# An antibody Fv against a Micrococcaceae tail assembly chaperone

## The starting design and how it sits

The target is a tail assembly chaperone from Micrococcaceae, possibly a single domain of it. All structures and changes in binding described here are computed, not measured.

Target sequence: MADAIKVTDSTKIPAGAKKPQDRKKKVVVEDGYRVLELRGVELRIREELFDDFELLDELSYVDENPGYSGRLLRRMVGQLKYNELIEKIRDEETGRVSIEAGAQLLADLLEAATPN

Starting Fv: VH: EVKLHQSGAELVNPGASVKISCKAPGYDFDVYEIEWVKQRPGHGLEWIGEIIIGPGHTNYNEKFKDKATFTADTSSNTAYMQLSSLTSDDSAVYYCAKDEAQYWGQGTTVTVSS VL: DIELTQSPSSMYASLGERVTITCKASQDINELLNWFQQKPGKSPKTLIYHLNNLMDGVPSRFSGSGSGQDYSLIISSLEFEDMGIYYCLQIYFTKFTFGGGTKLELK

The two are predicted to dock like this:
Amino acid sequence: MADAIKVTDSTKIPAGAKKPQDRKKKVVVEDGYRVLELRGVELRIREELFDDFELLDELSYVDENPGYSGRLLRRMVGQLKYNELIEKIRDEETGRVSIEAGAQLLADLLEAATPN
Amino acid sequence: EVKLHQSGAELVNPGASVKISCKAPGYDFDVYEIEWVKQRPGHGLEWIGEIIIGPGHTNYNEKFKDKATFTADTSSNTAYMQLSSLTSDDSAVYYCAKDEAQYWGQGTTVTVSS
Amino acid sequence: DIELTQSPSSMYASLGERVTITCKASQDINELLNWFQQKPGKSPKTLIYHLNNLMDGVPSRFSGSGSGQDYSLIISSLEFEDMGIYYCLQIYFTKFTFGGGTKLELK
Repeated sequence: MADAIKVTDSTKIPAGAKKPQDRKKKVVVEDGYRVLELRGVELRIREELFDDFELLDELSYVDENPGYSGRLLRRMVGQLKYNELIEKIRDEETGRVSIEAGAQLLADLLEAATPN
Repeated sequence: EVKLHQSGAELVNPGASVKISCKAPGYDFDVYEIEWVKQRPGHGLEWIGEIIIGPGHTNYNEKFKDKATFTADTSSNTAYMQLSSLTSDDSAVYYCAKDEAQYWGQGTTVTVSS
Repeated sequence: DIELTQSPSSMYASLGERVTITCKASQDINELLNWFQQKPGKSPKTLIYHLNNLMDGVPSRFSGSGSGQDYSLIISSLEFEDMGIYYCLQIYFTKFTFGGGTKLELK
């Protein structure tokens, strides 16, 4: 139902995530999950979510309602990984996560997960 | 603190309809969920469905899709649930809840008399 | 549908005792689980949302944990006002589902 995941080759990253290589990696499917890295955080997203019509329907609201992206992010990546990702986009000076930053994170996730 | 205020108790005849209100605080740009929940002794808590304020999208539990109808008035920040074709099985306490059930209304008791 | 199985269904505990209530989901719910309390004749009061975040005004003796299918609510030192029925709620799937509840009684 939804697009999913950009995959980096995280098997060689011993401490802290490295930036992706110059070329993009294909989406890796492992045990029913799409596996990728976003903002240095390894994500495992259930493959079945991409055939979930109700989730896809909810994604259609985000362009008009960017504040909705948090709920969708949590449902795609789970609460623990959501917490890790949110800290990556928190503004260091204000300590806040803007609606724009959250919506951009969701857009980046969907683009990274698009198989092409 | 978020306060949800529901309309008062209803005593109704079988076959009638009732409309329960849930007033929530909101802001012009807020997108938020209002969930509706039924509670009866012996049946636990049942999710009836939700309305997403902003886009107006509704999701219904299949069990209730022919029983409940959700609407909202964004100018007054009030969500509504209409229950139709009432029977004794519809006698319950009905709650509204907000934002993935983080906040709960006080409940509305519906009693369907025979 | 996702079933949430709470254990125990009821229990007695003493003041100051550590209380653990479990909630097992029939499928992985990605840590998207809330805990709420309901006292007799009162509306539900959410204690913990999104796995382990306390609602404002909820004492720090309450905590939540878990992952995948297995979750717990812990009261580190039971107080008199903690009596009531505790429920888990999964918010991962569009159709929310509730645990059957755990009735917590003094002694």

Numbering runs sequentially along each chain, and binder residues are marked VH or VL.

The Fv lies across a mostly helical surface. VH covers the target's Tyr61, Asn65 and Tyr68, while VH Glu33, Glu50 and Glu100 form salt bridges with target Arg71 or Arg74. VL covers the target from Arg74 to Leu80 and reaches Arg46 on a strand. Each variant is compared with the parent sequence, the best design at that point.

## The Gln79 patch and the Asn65 edge

Introduced into the binder, VL H50E gives a predicted affinity that is severely compromised. VL His50 rests against target Arg74 and Gln79, and with glutamate the complex cannot be modelled reliably. An acid might seem a natural partner for arginine, but the ring's flat surface probably matters more here. The swap is dropped.

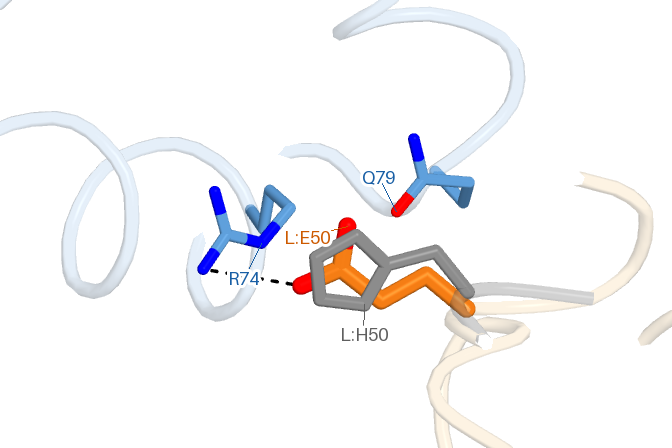
VL H50E beside target Arg74 and Gln79, with the old side chain gray, the new one orange and target residues blue. Dashes in these pictures mark polar contacts in a single prediction; the text goes by what most predictions agree on, which may be fewer bonds.

Given VL D28W with VL E31F, the model expects greatly diminished binding. In the parent, the backbone of VL Asp28 hydrogen-bonds to target Arg46, and VL Glu31 lies against target Leu80. The variant finds no dependable pose. Added bulk or lost negative charge could be responsible, at either position, and neither swap is kept.

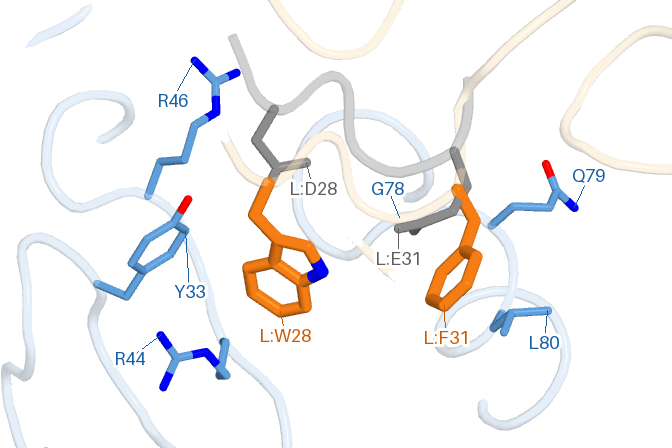
VL E31F and D28W near target Arg46, Gln79 and Leu80.

Set against the parent sequence, VH V31K with VL N30V is predicted to be about equivalent. VH Val31 contacts target Asn65 and Tyr68, whereas lysine only grazes Asn65 and Ile99. VL Val30 keeps the asparagine's contact with target Gly78 and its backbone hydrogen bond to Gln79, which needs no particular side chain. The parent stays.

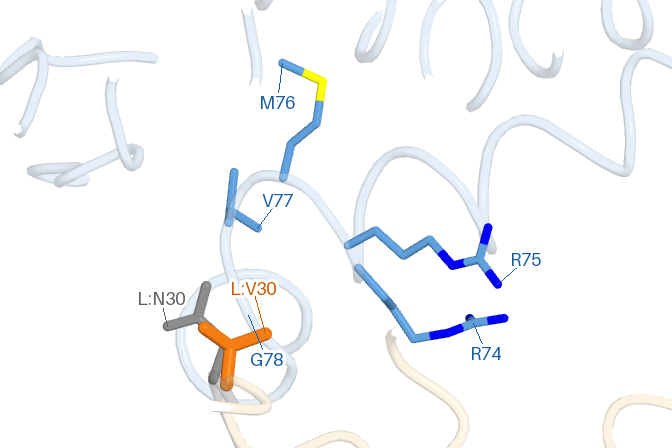
VL N30V beside the target stretch from Arg74 to Gly78.

## CDR-H2 along Tyr61

Taken alone, the VH H57M variant is expected to bind about as tightly as the parent sequence. VH His57 hydrogen-bonds to target Asp57 and leans on Tyr61. Methionine gives up the bond but lies along Asp57, Glu58 and Tyr61, apparently an even trade. It is not adopted.

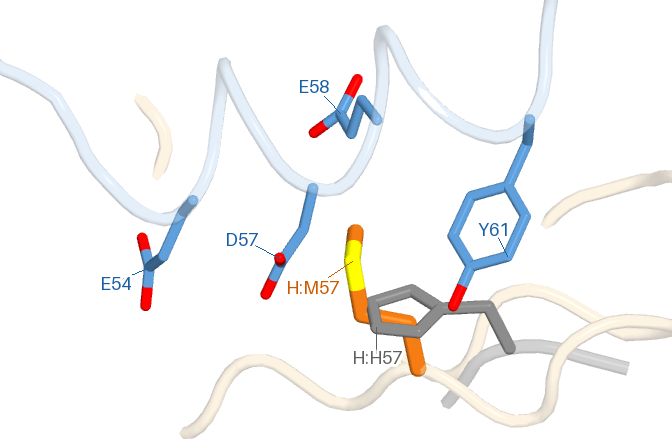
VH H57M among target Glu54, Asp57, Glu58 and Tyr61.

The VH P55N variant's predicted affinity is much the same as the parent's. VH Pro55 touches target Tyr61 and Asn65, while asparagine keeps only Tyr61. Elsewhere, VL Thr94 gains a hydrogen bond to target Glu54. The proline ring seems dispensable, though with nothing gained it remains.

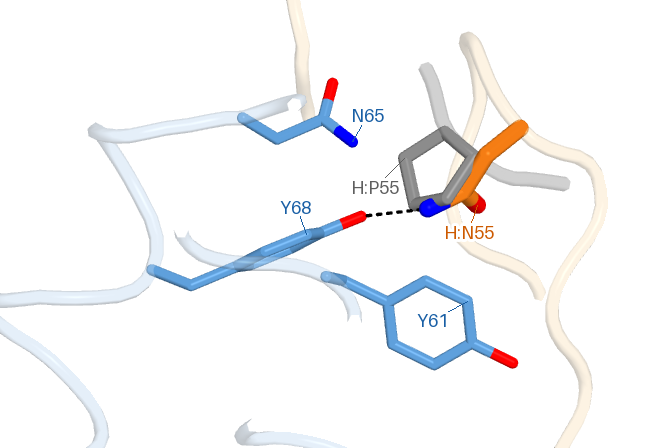
VH P55N near target Tyr61, Asn65 and Tyr68.

The computed binding call for VH H57L is essentially no change. Leucine touches target Asp57 but loses both the histidine's hydrogen bond and its contact with Tyr61. Together with the methionine result, this suggests that the position contributes little in this pose. Histidine is retained.

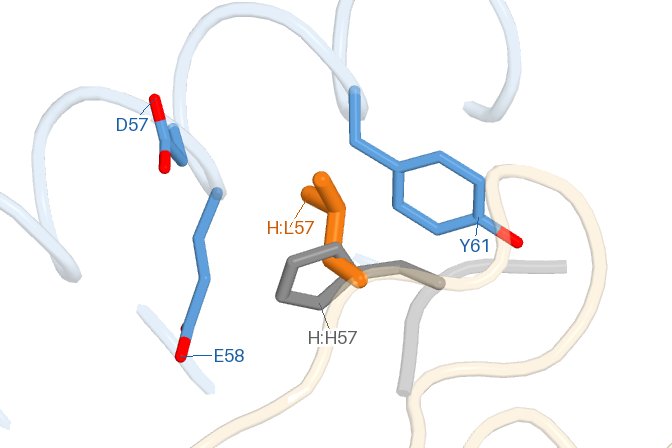
VH H57L beside target Asp57, Glu58 and Tyr61.

## Around Arg46, Arg75 and Tyr68

Introduced together, VL Q27D and VL T94P improve the predicted affinity. VL Gln27 only brushes target Arg46, whereas aspartate forms a salt bridge with it. VL Pro94 gives up the threonine's hydrogen bond to target Arg75 and makes just glancing contact with Asp52 and Arg75. The new charge pair may help, as may a stiffer CDR-L3, but their shares cannot be separated. Both swaps enter the parent sequence.

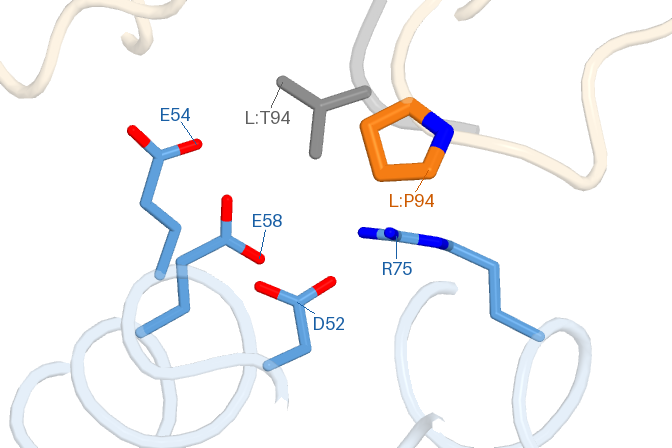
VL T94P near target Asp52, Glu54, Glu58 and Arg75.

With VH I52V and VL L32F, the model expects sharply diminished binding. VH Ile52 sits against target Tyr68, and VL Leu32 against Arg74 and Arg75. The variant has no trustworthy pose. Valine may leave a gap, or phenylalanine may crowd the arginines, and the pair is discarded without settling which.

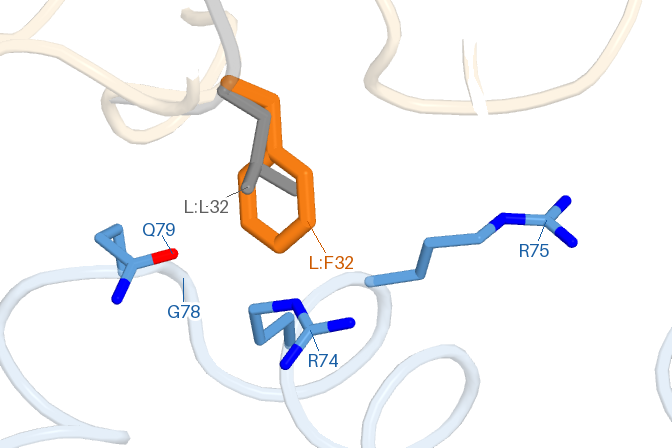
VL L32F near target Arg74, Arg75, Gly78 and Gln79, with the variant laid onto the parent's pose.

Compared with the parent sequence, VL Y92F is predicted to bind better. VL Tyr92 lies against target Arg46 and Arg75, hydrogen-bonding to the former and, through its backbone, to the latter. Phenylalanine keeps the packing without either bond. The contacts do not explain the gain, though a ring without a hydroxyl may cost less to shield from water. Phe92 is carried forward.

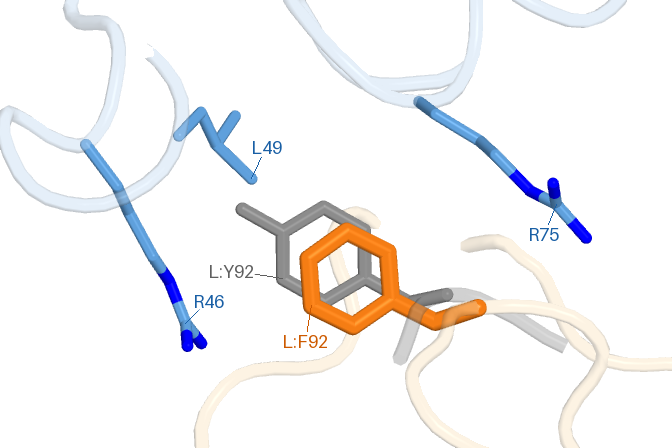
VL Y92F with target Arg46, Leu49 and Arg75.

On its own, the VL L32D variant is expected to bind far less tightly than the parent sequence. Leucine's contact with target Arg74 and Arg75 gives way to a complex that cannot be placed with confidence. Arginine has a long nonpolar stem as well as a charged tip, and this position probably needs to fit the stems. Leucine stays.

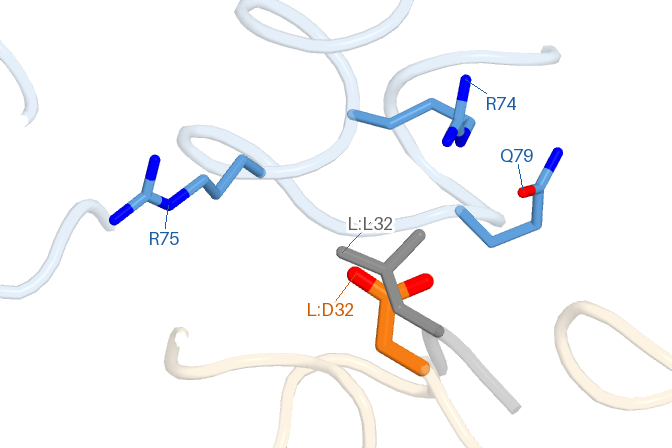
VL L32D beside target Arg74, Arg75 and Gln79.

For VH V31Q with VL F92Y, the modelled affinity is lower than the parent's. VH Gln31 keeps the valine's contacts with target Asn65 and Tyr68 and adds a hydrogen bond to Asn65. VL Tyr92 regains its backbone bond to target Arg75 but loses contact with Arg46. Undoing Y92F could account for the loss, so the glutamine's effect is unclear. Neither swap is kept.

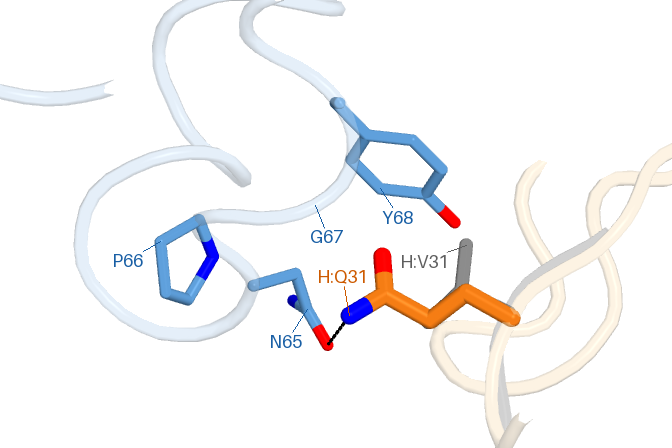
VH V31Q beside target Asn65, Pro66, Gly67 and Tyr68.

The predicted call for VL D28G with VL F93T is no real change. Glycine preserves the backbone hydrogen bond from VL Asp28 to target Arg46, suggesting that the side chain is not essential. VL Thr93 trades the phenylalanine's contacts with target Leu49 and Asp52 for a backbone bond to Arg75. The parent is unchanged.

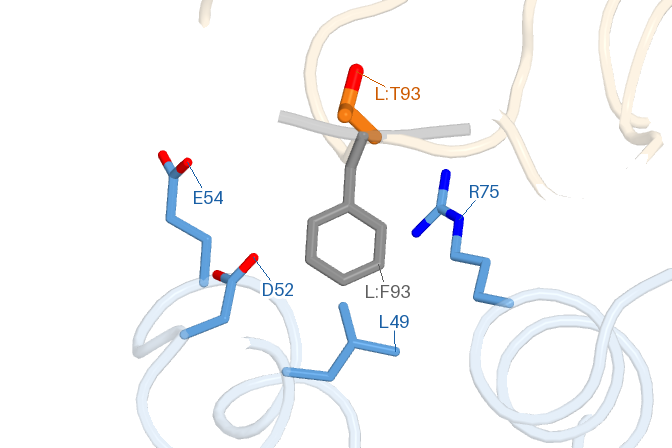
VL F93T near target Leu49, Asp52, Glu54 and Arg75.

Placed in the binder, VL P94I compromises the predicted affinity. VL Pro94 has no lasting target contact in the parent, while isoleucine reaches Glu54 and Arg75. However, VL Phe93 loses target Leu49, and VL Asp27 comes close to the like-charged Glu48. Proline may serve by shaping the loop, and it is retained.

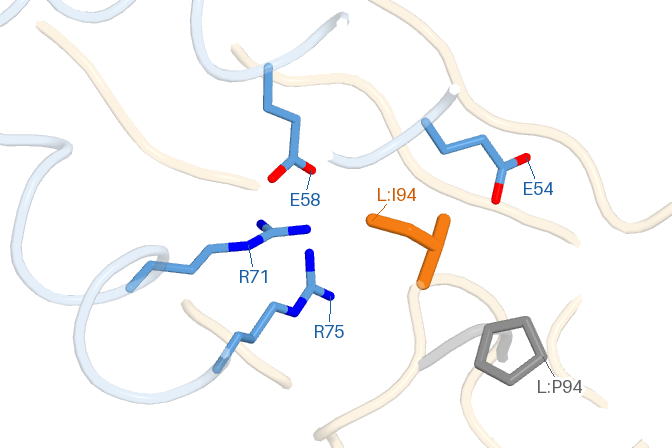
VL P94I among target Glu54, Glu58, Arg71 and Arg75.

## CDR-H1 and the Leu80 patch

Given VH E33R with VL F96W, the model expects greatly improved binding. VH Glu33 forms a salt bridge with target Arg71 and a hydrogen bond with Tyr68. Arginine pairs with target Glu58 instead and still lies against Tyr68 and Arg71, despite the latter's positive charge. VL Phe96 skims target Arg75, while tryptophan has no persistent target contact.

Elsewhere, VH Asp30 gains contact with target Glu64, and the VL Ile91 backbone bonds to Arg75. The new salt bridge is an attractive explanation, but tryptophan could act indirectly, perhaps by adjusting how VH and VL meet. Both swaps join the parent sequence.

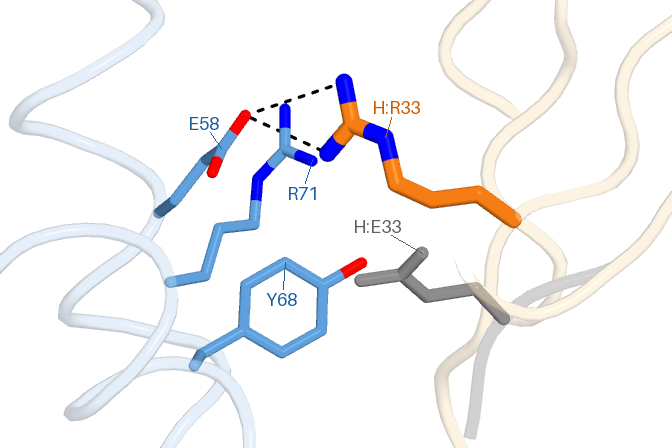
VH E33R with target Glu58, Tyr68 and Arg71.

Relative to the parent sequence, VL L51Y is predicted to be far worse. Leucine meets target Leu80, and tyrosine touches both Gln79 and Leu80. Across the interface, VH Asp30 loses target Glu64, VH Arg33 loses Tyr68, and VH His57 loses a hydrogen bond it now makes to Glu54, although VH Asn59 gains one. The larger ring may shift the whole Fv. Leucine is kept.

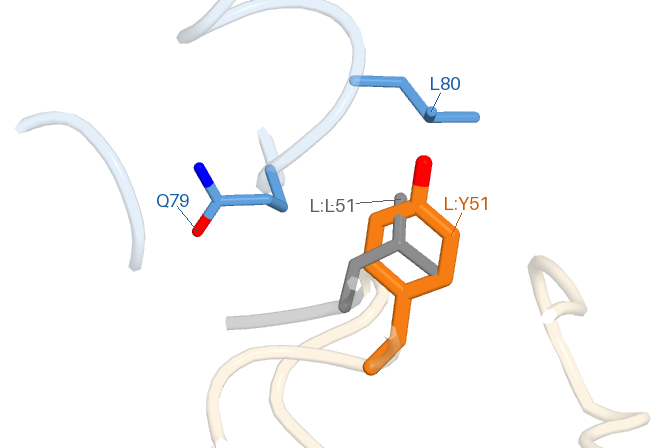
VL L51Y beside target Gln79 and Leu80.

The variant combining VH F29D and VH V31D is expected to bind much less tightly than the parent sequence. In the parent, VH Phe29 rests on target Asn65 and Pro66, while VH Val31 contacts Tyr61, Glu64 and Tyr68 and bonds to Asn65 through its backbone. VH Asp29 makes no sustained contact, and VH Asp31 has only a backbone bond to Tyr68. Replacing nonpolar surface with acids near target Glu64 is a likely cause, and the pair is dropped.

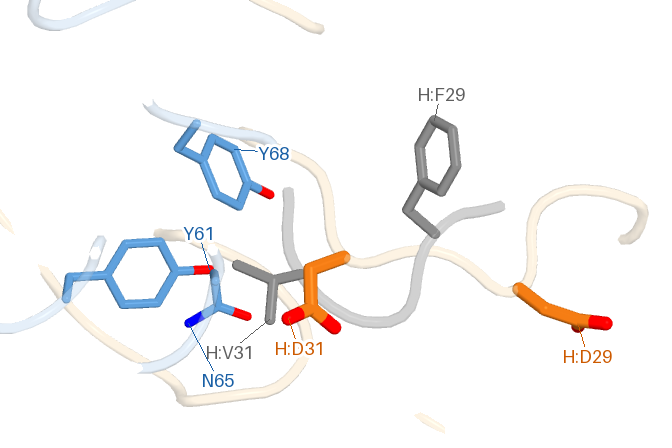
VH V31D and F29D near target Tyr61, Asn65 and Tyr68, with the parent laid onto the variant's pose.

With VH R33E and VL D27Q, the computed affinity falls below the parent's. VH Glu33 recovers its salt bridge to target Arg71 but sits near the like-charged Glu58, and VL Gln27 loses the bridge to Arg46. VL Pro94 and Trp96 are still present, so at least one of VH Arg33 and VL Asp27 appears to contribute. Both remain in the parent.

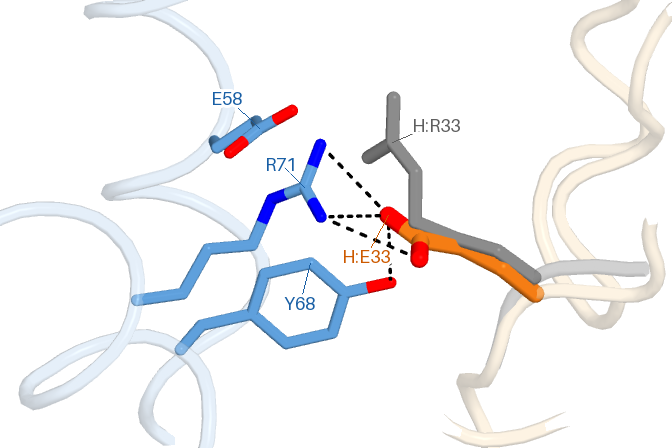
VH R33E with target Glu58, Tyr68 and Arg71.

The modelled binding call for VL E31V is a large loss. In the parent, VL Glu31 hydrogen-bonds to the backbone of target Gln79 and lies against Gln79 and Leu80. Valine yields no reliable pose, as with the earlier variant carrying phenylalanine here. The position probably needs glutamate's reach and polar tip, despite the neighboring leucine, and the swap is not kept.

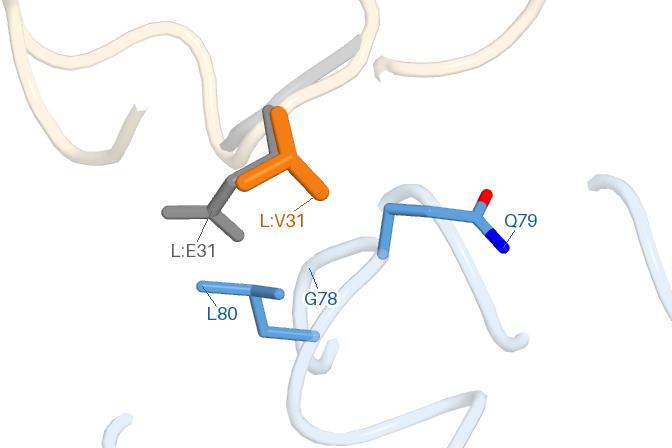
VL E31V near target Gly78, Gln79 and Leu80, with the variant laid onto the parent's pose.

## What this target wants

The best design carries VH E33R and VL Q27D, Y92F, T94P and F96W. It is predicted to bind far better than the starting Fv, with a confidently modelled interface.

Final Fv: VH: EVKLHQSGAELVNPGASVKISCKAPGYDFDVYRIEWVKQRPGHGLEWIGEIIIGPGHTNYNEKFKDKATFTADTSSNTAYMQLSSLTSDDSAVYYCAKDEAQYWGQGTTVTVSS VL: DIELTQSPSSMYASLGERVTITCKASDDINELLNWFQQKPGKSPKTLIYHLNNLMDGVPSRFSGSGSGQDYSLIISSLEFEDMGIYYCLQIFFPKWTFGGGTKLELK

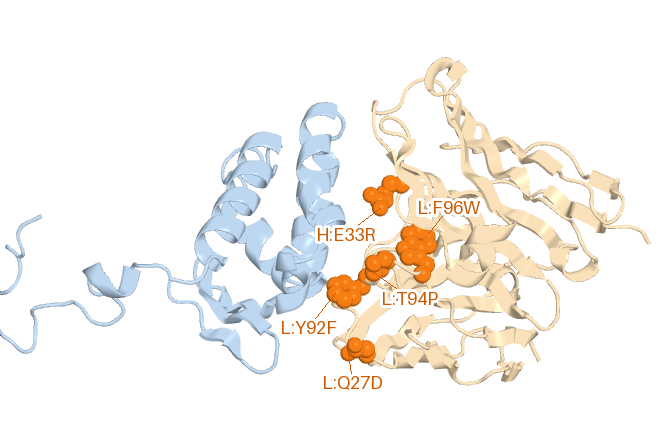
The whole final complex, with the target pale blue, the binder pale orange and side chains that differ from the start as orange spheres.

The predictions favor a close fit along the target from Arg74 to Leu80: histidine at VL 50, leucines at VL 32 and 51, and glutamate at VL 31. They favor phenylalanine over tyrosine at VL 92, against Arg46 and Arg75, and proline over isoleucine at VL 94.

The favored charge pairs are VL Asp27 with target Arg46 and VH Arg33 with target Glu58, though neither is tested alone, and Arg33 arrives together with VL Trp96. VH Glu100 pairs with Arg71 and Arg75 in the final model. Nonpolar VH Phe29, Val31 and Ile52 cover the target from Tyr61 to Tyr68. VH 55 and 57 look tolerant, as do VL 28, 30 and 93 in the combinations tried.

The predictions argue against acids at VL 32 or 50, however close the arginines, against a nonpolar residue at VL 31 or a bulky ring at VL 51, and against aspartates together at VH 29 and 31. On this surface, an extra contact or hydrogen bond does not by itself mean tighter predicted binding.